Biochemist: The target is a GNAT family protein from Phenylobacterium sp.

Target sequence: MITDPPQVHGFELRALEESDAPGLLDLFSDPEVCAFMDIEPLQTEFEALDIIDWAQAQAAQGVGVRWGVRQAGAPRLIGTVGFNRIERSRGRWGEIAYDLARDQWGRGVMSAILPAILARGFKDWELLRLEAMVTAGNTRSCTLLQRMGFRQEGVLARRGYWKGRAWDQLVFARLAD

Starting antibody Fv, numbered sequentially along each chain: VH: EVQLEQSGAELMKPGASVKISCKATGYLYMLFAIEWIKQRPGHSLEWIGEIRFINQKAYYNEKVKGKVTFTADASSNTAYMQLSSLTSEDSAVYYCARFHQGISYWGQGTTLTVSS VL: DIELTQSPATLSVTPGDSVSLSCRASQSVKNAVHWYQQKSHESPRLLIKYASELSSGIPSRFSGSGSGTDFTLSINSVETEDFGVYFCQQIYKRHKTFGGGTKLDIK

Predicted structure:
Amino acid sequence: MITDPPQVHGFELRALEESDAPGLLDLFSDPEVCAFMDIEPLQTEFEALDIIDWAQAQAAQGVGVRWGVRQAGAPRLIGTVGFNRIERSRGRWGEIAYDLARDQWGRGVMSAILPAILARGFKDWELLRLEAMVTAGNTRSCTLLQRMGFRQEGVLARRGYWKGRAWDQLVFARLAD
Amino acid sequence: EVQLEQSGAELMKPGASVKISCKATGYLYMLFAIEWIKQRPGHSLEWIGEIRFINQKAYYNEKVKGKVTFTADASSNTAYMQLSSLTSEDSAVYYCARFHQGISYWGQGTTLTVSS
Amino acid sequence: DIELTQSPATLSVTPGDSVSLSCRASQSVKNAVHWYQQKSHESPRLLIKYASELSSGIPSRFSGSGSGTDFTLSINSVETEDFGVYFCQQIYKRHKTFGGGTKLDIK
């Protein structure tokens, strides 16, 4: 199943479900978490349900997956991680995405989780390329990706449009060994 | 911006069925659902449910279960509401709407009159 | 289901008066309340979003306040075009309930 979570010591990953809506609202209601995303901070559980419905539809089509992240044994949703796109027809690549609650920043959480995500893409799904799109100015994400062996391949000028303006998108990629 | 265009007014007999359409045009990024709202003359607005385009999943107000059926055609960005076994209590203006990130788009409304 | 109770049902006022309309939710909806104005034979018009944010193009004489369960729409110095019916809506949950409405009539 595309939704089968990778195993990560110290963390529990589970595909997003409707019951995650309160936790997802808490996660994405923080303006700092949403600063470089194409969404405004959420104010309602319905807005969180919209995100969950989107993630479930992607998984049902086999073209993406999003797992909620928790510390092992803890009920609180502290982040999400997964693939916004999995291409296996005219390519062998995936686009990863992730986010983390602000109080979890600087603790190595995503550094601990992302290796399993990379292994899922490269080893389990035999993808040749993993990529991430990073909004210009998001230096925390850039630094994390570089640590995970990604390299910036370019800038897609004004590729994004949200929050009433255009945004440059940085293209990071890592190739299979 | 999104524009919602509804089908025209309907005059129906009791016991008949009717299908009302709502076509979305314009900037359709993140168009995941259409909401349906009923307003009887002199009454408040009543949420009657939603239809989601991607998975065709419908959610109904319990009060209208068995009365209405929602469908959607993602290729034409058109949502449909069918009302069955019409009675005079179904006489109302029906709106389609889209609520997204504090934005509220409304169709022009479709007046349904059920008279013997 | 979250119930929204609006009061009063009707207000009769003279242009220039200031008024406040109440909306009470049966459980917390945080700030997820919208206010609409509806005139005869028209679709609702969004006035206030998220309890207090003025919608684009809406005159500054309109304002909203509240959070949790108690919400208020205020109109400072009512104008003749302000007569009509006012609805609150909660958008916190999927089942987006509306209040019963407050009719603003000319005295």
């Amino acid at each position: 199943m595309i939704t089968d979570p990778p195993q990560v010591h110290g963390f529990e990953l589970r595909a997003l479900e409707e019951s995650d809506a309160p936790g997802l609202l808490d996660l994405f209601s923080d303006p700092e978490v949403c600063a470089f995303m194409d969404i405004e901070p959420l104010q309602t559980e319905f807005e969180a349900l919209d995100i969950i419905d989107w993630a479930q539809a992607q998984a049902a089509q086999g073209v993406g997956v999003r797992w909620g992240v928790r510390q092992a044994g803890a009920p609180r949703l502290i982040g999400t991680v997964g693939f916004n796109r999995i291409e296996r027809s005219r390519g062998r690549w995936g686009e990863i995405a992730y986010d983390l609650a602000r109080d979890q920043w600087g603790r190595g959480v995503m550094s601990a989780i992302l290796p399993a995500i990379l292994a899922r893409g490269f080893k389990d799904w035999e993808l040749l390329r993993l990529e991430a799109m990073v909004t210009a100015g998001n230096t925390r994400s850039c630094t994390l990706l570089q640590r995970m062996g990604f390299r910036q391949e370019g800038v897609l000028a004004r590729r994004g449009y949200w929050k009433g303006r255009a945004w440059d998108q940085l293209v990071f990629a890592r190739l299979a060994d | 911006e999104v524009q919602l265009e509804q089908s025209g007014a309907e005059l129906m007999k009791p016991g008949a069925s009717v299908k009302i359409s709502c076509k979305a045009t314009g900037y359709l990024y993140m168009l995941f659902a259409i909401e349906w709202i009923k307003q009887r003359p002199g009454h408040s607005l009543e949420w009657i449910g939603e239809i989601r385009f991607i998975n065709q999943k419908a959610y109904y107000n319990e009060k209208v279960k068995g009365k209405v059926t929602f469908t959607a055609d993602a290729s034409s960005n058109t949502a449909y509401m069918q009302l069955s076994s019409l009675t005079s209590e179904d006489s109302a203006v029906y709106y389609c709407a889209r609520f997204h990130q504090g934005i509220s788009y409304w169709g022009q409304g479709t007046t349904l009159t059920v008279s013997s | 289901d979250i119930e929204l109770t609006q009061s009063p049902a009707t207000l009769s006022v003279t242009p220039g008066d200031s008024v406040s309309l109440s909306c009470r939710a049966s459980q917390s909806v945080k700030n997820a309340v919208h206010w609409y104005q509806q005139k005869s034979h028209e679709s609702p018009r969004l006035l206030i979003k998220y309890a207090s944010e003025l919608s684009s193009g809406i005159p500054s004489r309109f304002s909203g306040s509240g959070s949790g369960t108690d919400f208020t729409l205020s109109i400072n110095s009512v104008e003749t075009e302000d007569f009509g019916v006012y609805f609150c809506q909660q958008i916190y949950k999927r089942h987006k309930t509306f209040g019963g409405g407050t009719k603003l009539d000319i005295k």

Structural biologist: All structures and effects here come from computation, not from experiment.

Biochemist: What does heavy-chain Gln101→Phe do?

Structural biologist: This CDR-H3 glutamine lies at the fringe of target Glu40, Leu42 and Glu47. The substitution is predicted to be severely damaging, leaving no reliable binding mode. A large, rigid ring may fit poorly in this partly acidic spot.

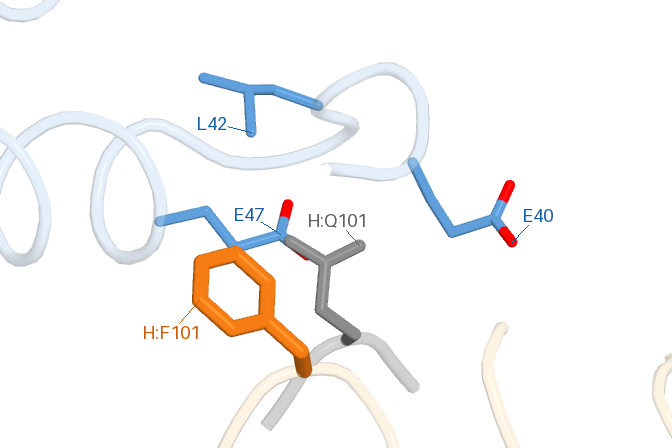
Heavy-chain Gln101→Phe beside target Glu40, Leu42 and Glu47, with the old side chain gray, the new one orange and target residues blue. Throughout, dashed lines are the polar contacts of just the one model drawn; the text follows the consensus of the predictions, so the two can differ.

Biochemist: And heavy-chain Phe99→Ile, in the same loop?

Structural biologist: The phenylalanine only grazes target Phe46. The candidate comes out far behind in the prediction and cannot be placed with confidence. So faint a contact doesn't explain that; perhaps the ring supports the loop's shape.

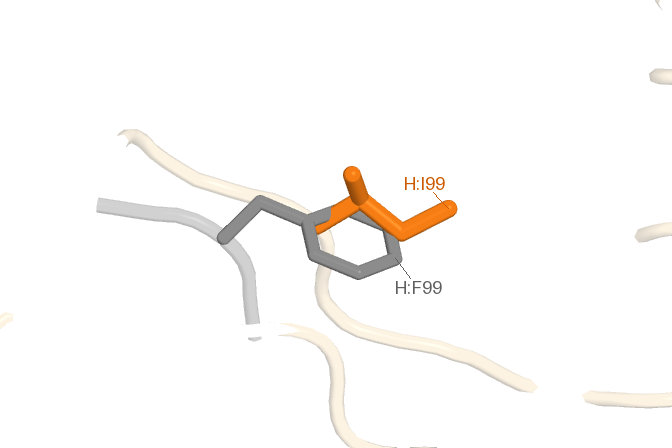
Heavy-chain Phe99→Ile, with no target residue near enough to be drawn.

Biochemist: What about heavy-chain Arg52→Tyr + light-chain Tyr92→His?

Structural biologist: Arg52, in CDR-H2, forms salt bridges with target Asp50 and Asp53. Tyr92, in CDR-L3, rests against target Leu25, Thr44 and Glu45, while its backbone hydrogen-bonds to those of Glu45 and Phe46. The modelled interface deteriorates sharply, and the pose becomes uncertain. Losing the positive charge, shrinking the ring or both could be responsible.

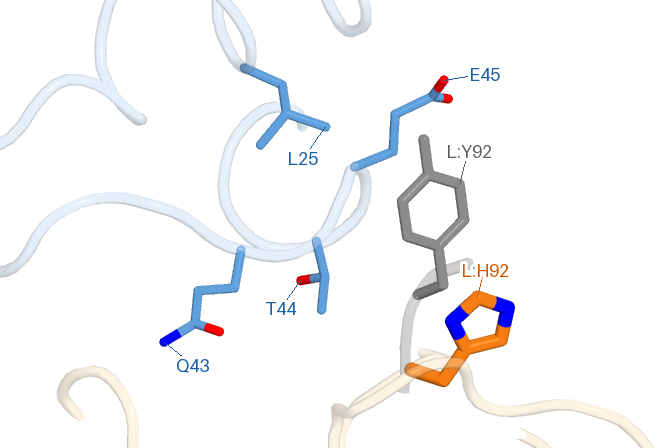
Light-chain Tyr92→His with target Leu25, Gln43, Thr44 and Glu45.

Biochemist: How does light-chain Tyr92→Phe + Arg94→Thr fare?

Structural biologist: Tyr92 has the contacts just described. Arg94 pairs with target Glu18 and Asp53 and lies against Phe46 and Leu49. This candidate is far inferior by the score, with no dependable pose. Phenylalanine keeps the ring, whereas threonine lacks arginine's reach and charge, so I suspect position 94, though the pair can't be separated.

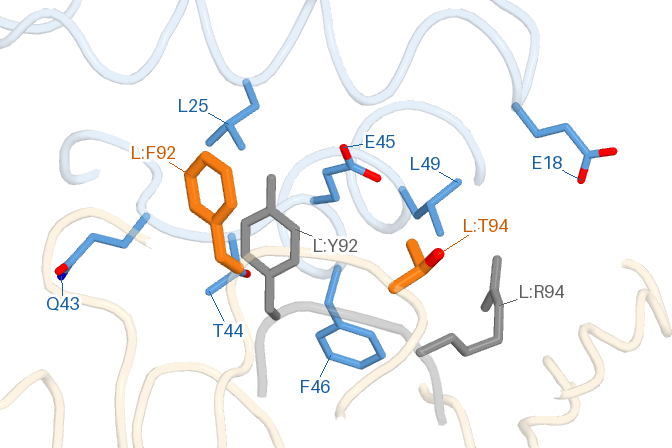
Light-chain Tyr92→Phe + Arg94→Thr with target Glu18, Leu25, Gln43, Thr44, Glu45, Phe46 and Leu49.

Biochemist: Take heavy-chain Phe32→Met + light-chain Tyr92→Val.

Structural biologist: Phe32, in CDR-H1, leans on target Trp54, and Tyr92 covers the target's Leu25 patch. The pair is predicted to be strongly deleterious, and no convincing complex emerges. Both substitutions remove an aromatic face, which may leave the target poorly covered at either site. The reference is still the starting antibody.

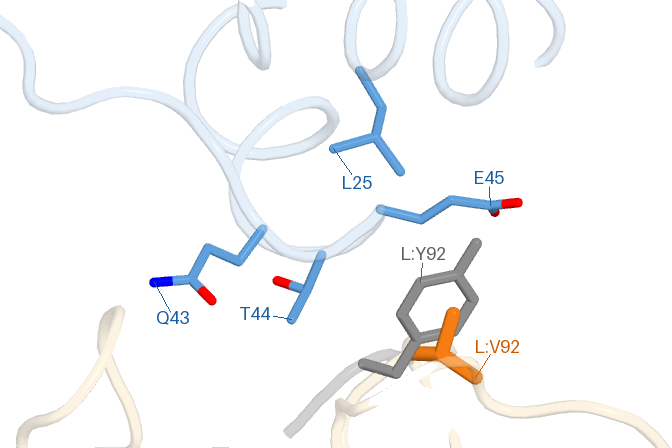
Light-chain Tyr92→Val with target Leu25, Gln43, Thr44 and Glu45.

Biochemist: What happens with heavy-chain Leu31→Phe + light-chain Lys96→Gln?

Structural biologist: Leu31, in CDR-H1, has no consistent target contact, and Lys96, in CDR-L3, lies against target Phe46. The modelled interface improves, making this the reference. Phe31 reaches target Trp54, Gln96 just skims Phe46, and light-chain Ile91 loses its contact with target Thr44. The new aromatic contact may help, as may removing a charge beside a hydrophobic ring.

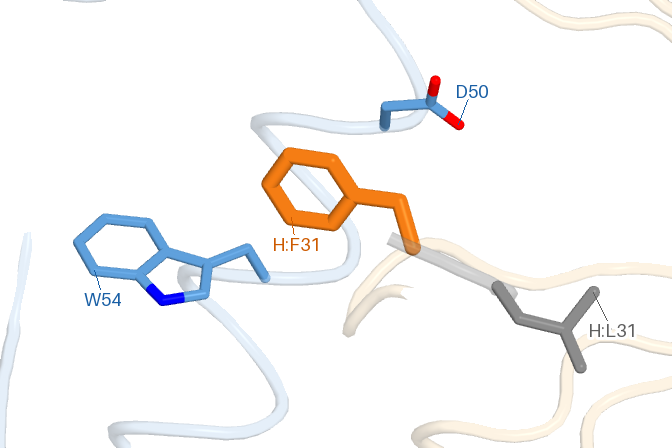
Heavy-chain Leu31→Phe near target Asp50 and Trp54, with the old binder superimposed on the new pose.

Biochemist: And heavy-chain Arg52→Lys on that background?

Structural biologist: The arginine bridges target Asp50 and Asp53. The substitution is predicted to be beneficial and is carried forward. Lysine keeps both salt bridges and the close fit against Asp53, and heavy-chain Asn55 now meets target Ala57. The smaller charged group may settle more easily between the aspartates, though the contacts hardly distinguish the two residues.

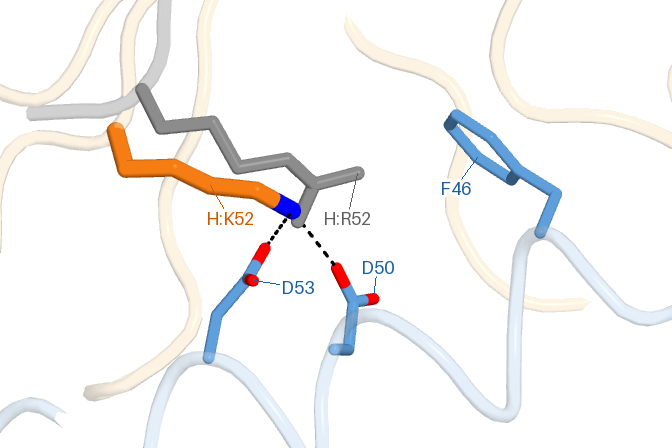
Heavy-chain Arg52→Lys with target Phe46, Asp50 and Asp53.

Biochemist: What about heavy-chain Glu35→Arg?

Structural biologist: This glutamate, at the end of CDR-H1, sits against target Phe46. Arginine is predicted to be highly damaging, with no trustworthy pose remaining. Positive charge evidently doesn't suit every position facing this acidic target; the longer side chain may crowd Phe46 or disturb the antibody's own packing.

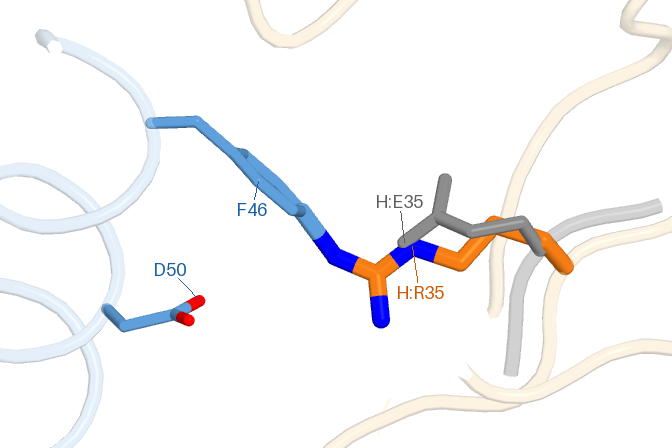
Heavy-chain Glu35→Arg with target Phe46 and Asp50.

Biochemist: How does heavy-chain Asn55→Gly + light-chain Tyr92→Trp compare?

Structural biologist: Asn55, in CDR-H2, touches target Ala57, and Tyr92 still lies on target Leu25, Thr44 and Glu45. The candidate comes out ahead in the prediction and becomes the reference. Trp92 retains those contacts and the backbone hydrogen bonds, while Gly55 only brushes target Ala57 and Gln61.

Heavy-chain Tyr59 and Gln101 settle against target Asp53 and Glu40, respectively. However, heavy-chain Glu50 approaches the like-charged target Asp50, and light-chain Lys93 fits less closely against target Glu45. The broader ring may cover its patch better, or glycine may relax its loop.

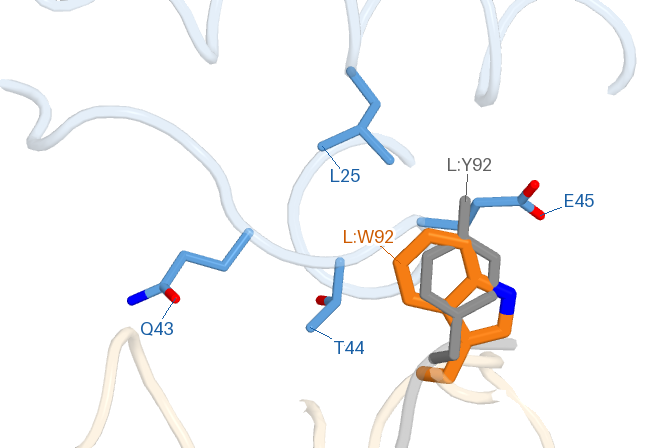
Light-chain Tyr92→Trp with target Leu25, Gln43, Thr44 and Glu45.

Biochemist: And heavy-chain Met30→Lys + light-chain Lys93→Gly?

Structural biologist: Met30, in CDR-H1, contacts target Trp54, and Lys93, in CDR-L3, forms a salt bridge with target Glu45. The pair is predicted to be advantageous, so both are kept. Lys30 stays against Trp54 and adds a salt bridge to target Asp38, while Gly93 gives up its bridge and makes only glancing contacts.

Heavy-chain Gln101 gains contact with target Glu47, and heavy-chain Glu50 no longer sits close to target Asp50. Lysine plausibly suits position 30 because its hydrocarbon stem can lie on a ring while its tip reaches an acid, but glycine may contribute too.

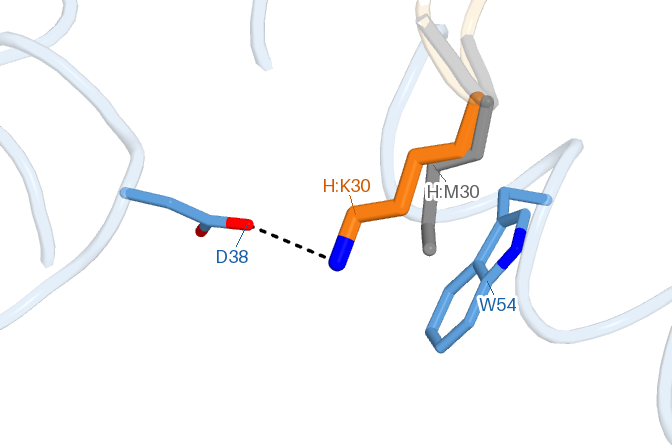
Heavy-chain Met30→Lys with target Asp38 and Trp54.

Biochemist: What does light-chain Glu53→Gln change?

Structural biologist: This CDR-L2 glutamate is only marginally in contact with target Gln43. The substitution is predicted to be neutral, so the reference stands. Glutamine finds no lasting partner, suggesting that charge matters little at this edge.

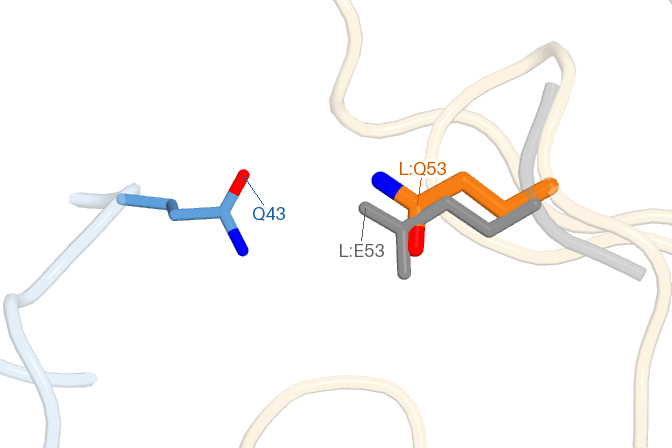
Light-chain Glu53→Gln beside target Gln43.

Biochemist: Consider heavy-chain Phe31→Leu + light-chain Tyr50→Asp.

Structural biologist: Phe31 by now nestles against target Asp50, Ile51 and Trp54. Tyr50, in CDR-L2, lies along target Gln43 and hydrogen-bonds to Glu47. The modelled interface deteriorates, and the pair is dropped. Leu31 misses Ile51, and Asp50 of the light chain scarcely reaches Gln43 and loses the Glu47 bond.

Other contacts go too: heavy-chain Lys30 with target Trp54, light-chain Asn31 with target Gln43, and light-chain Ile91 with target Phe46. Both smaller side chains probably fill their sites less well, and aspartate adds negative charge near an acidic surface.

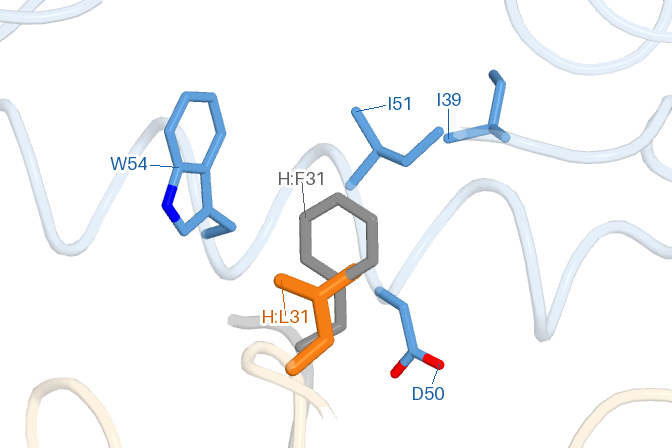
Heavy-chain Phe31→Leu with target Ile39, Asp50, Ile51 and Trp54.

Biochemist: What about light-chain Asn31→Tyr + Arg94→Tyr?

Structural biologist: Asn31, in CDR-L1, hydrogen-bonds to target Gln43. Arg94 bridges target Glu18 and Asp53 and touches Leu49. By the score, the candidate is far inferior. Tyr31 has no stable contact, and Tyr94 keeps only Leu49. Heavy-chain Lys57 takes over both acids, apparently without making up for the lost polar contacts, and heavy-chain Glu50 again nears target Asp50.

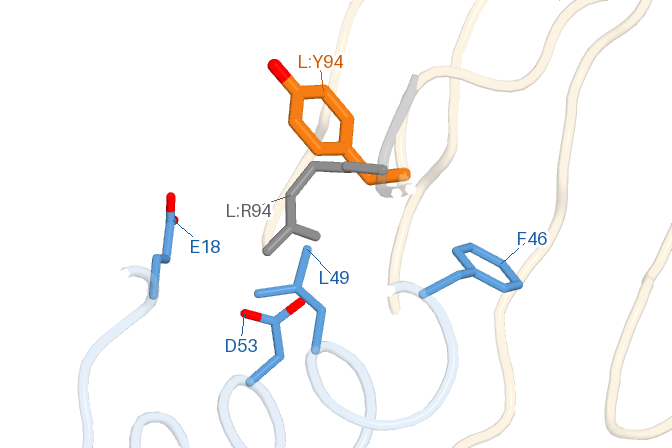
Light-chain Arg94→Tyr with target Glu18, Phe46, Leu49 and Asp53.

Biochemist: And heavy-chain Ile54→Val + light-chain Ala32→Gly?

Structural biologist: Ile54, in CDR-H2, lightly touches target Trp54, Ala57 and Gln61; Ala32, in CDR-L1, grazes target Thr44. The pair is predicted to be tolerated, without gain, and isn't kept. Val54 sits against Trp54, and Gly32 remains marginal. Heavy-chain Glu35 meets target Phe46 and light-chain Tyr50 meets target Thr44, so small adjustments may offset the trimming.

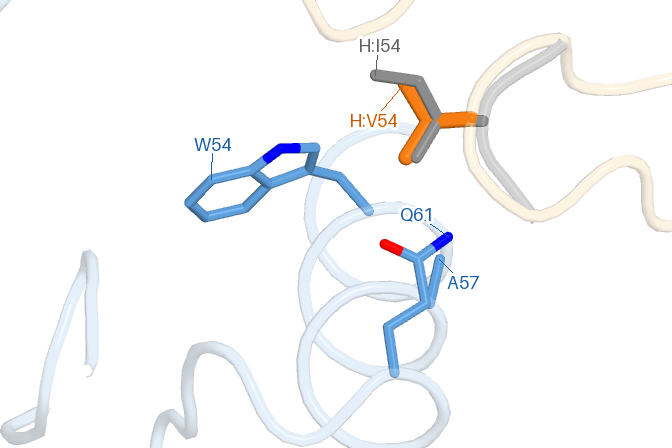
Heavy-chain Ile54→Val with target Trp54, Ala57 and Gln61.

Biochemist: How about heavy-chain Tyr59→Ile + Gln101→Val?

Structural biologist: Tyr59, in CDR-H2, rests on target Asp53 and hydrogen-bonds to it. Gln101 bonds to the backbone of target Glu40 and contacts Glu47. The prediction puts this candidate about level with the reference, which stays. Both hydrogen bonds disappear and Ile59 hardly reaches Asp53, but Val101 fits against Glu40 and Glu47.

Heavy-chain Glu35 and Ile54 gain contacts with target Phe46 and Trp54, respectively, while heavy-chain Glu50 nears target Asp50. Added packing may balance the losses. Since valine is accepted here, phenylalanine's earlier problem was probably size or shape.

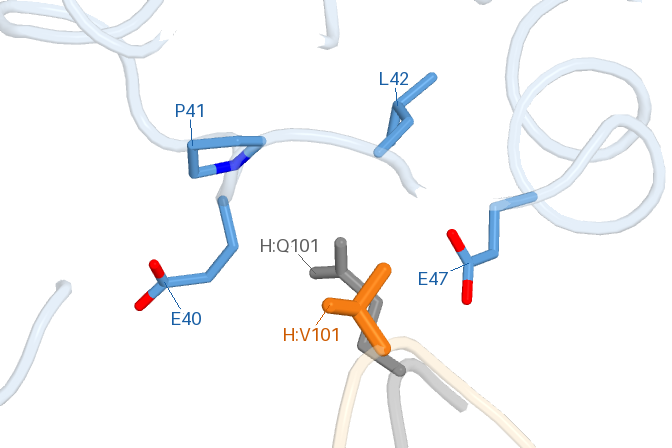
Heavy-chain Gln101→Val with target Glu40, Pro41, Leu42 and Glu47.

Biochemist: What comes of heavy-chain Tyr29→Asn + light-chain Arg94→Leu?

Structural biologist: Tyr29, in CDR-H1, has no regular target contact, while Arg94 holds target Glu18 and Asp53. The candidate falls behind in the prediction. Asn29 also finds no partner, and Leu94 touches target Phe46 and Leu49 but cannot form salt bridges. Heavy-chain Lys57 and Tyr59 engage Glu18 instead, and heavy-chain Glu50 approaches target Asp50. Losing arginine's charge is the likelier cause, consistent with the threonine and tyrosine candidates, though none changes position 94 alone.

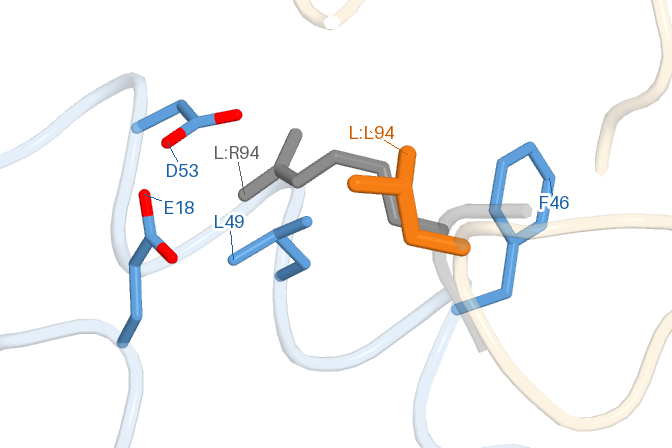
Light-chain Arg94→Leu with target Glu18, Phe46, Leu49 and Asp53.

Biochemist: And heavy-chain Gln56→Gly?

Structural biologist: This CDR-H2 glutamine makes no persistent target contact. The modelled interface is essentially unchanged, and the reference is retained. Glycine makes no steady contact either, which probably explains the indifference, although heavy-chain Glu50 moves near target Asp50.

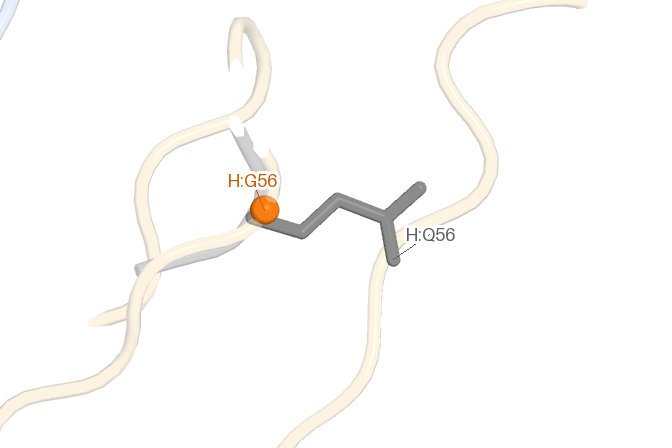
Heavy-chain Gln56→Gly, with no target residue close enough to be shown.

Biochemist: Which design is best overall?

Structural biologist: The one carrying heavy-chain Met30→Lys + Leu31→Phe + Arg52→Lys + Asn55→Gly and light-chain Tyr92→Trp + Lys93→Gly + Lys96→Gln. It is far superior to the start by the score, and its interface is predicted with confidence.

Final sequence: VH: EVQLEQSGAELMKPGASVKISCKATGYLYKFFAIEWIKQRPGHSLEWIGEIKFIGQKAYYNEKVKGKVTFTADASSNTAYMQLSSLTSEDSAVYYCARFHQGISYWGQGTTLTVSS VL: DIELTQSPATLSVTPGDSVSLSCRASQSVKNAVHWYQQKSHESPRLLIKYASELSSGIPSRFSGSGSGTDFTLSINSVETEDFGVYFCQQIWGRHQTFGGGTKLDIK

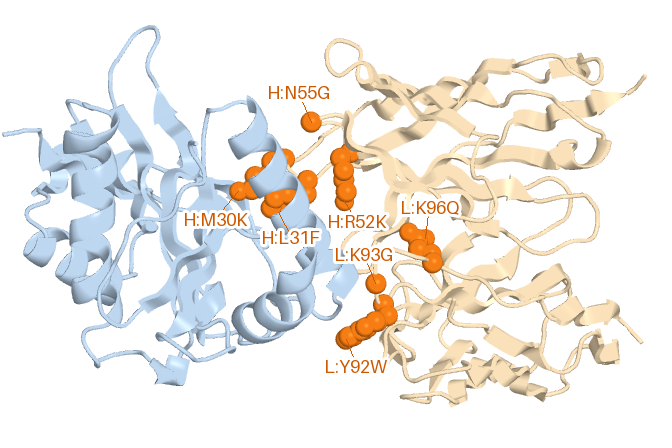
The whole final complex, with the target pale blue, the binder pale orange and side chains that differ from the start as orange spheres.

Biochemist: So what does this target want from a binder?

Structural biologist: The predictions favor well-placed positive charges: heavy-chain Lys52 between target Asp50 and Asp53, light-chain Arg94 between target Glu18 and Asp53, and heavy-chain Lys30 at target Asp38. They also favor aromatic faces, with heavy-chain Phe31 on target Ile51 and Trp54, and light-chain Trp92 on target Leu25, Thr44 and Glu45, anchored by backbone hydrogen bonds. Light-chain Asn31 and Tyr50 supply hydrogen bonds to target Gln43 and Glu47, respectively, and light-chain Ile91 covers target Phe46. Much of this rests on paired substitutions, so individual credit is uncertain.

The predictions argue against heavy-chain Phe101, Ile99 or Arg35, uncharged residues at heavy-chain 52 or light-chain 94, and smaller side chains at light-chain 92. Heavy-chain 54, 56 and 59 and light-chain 32 and 53 appear more forgiving. Heavy-chain Glu50 remains near the like-charged target Asp53, a possible strain that is untested.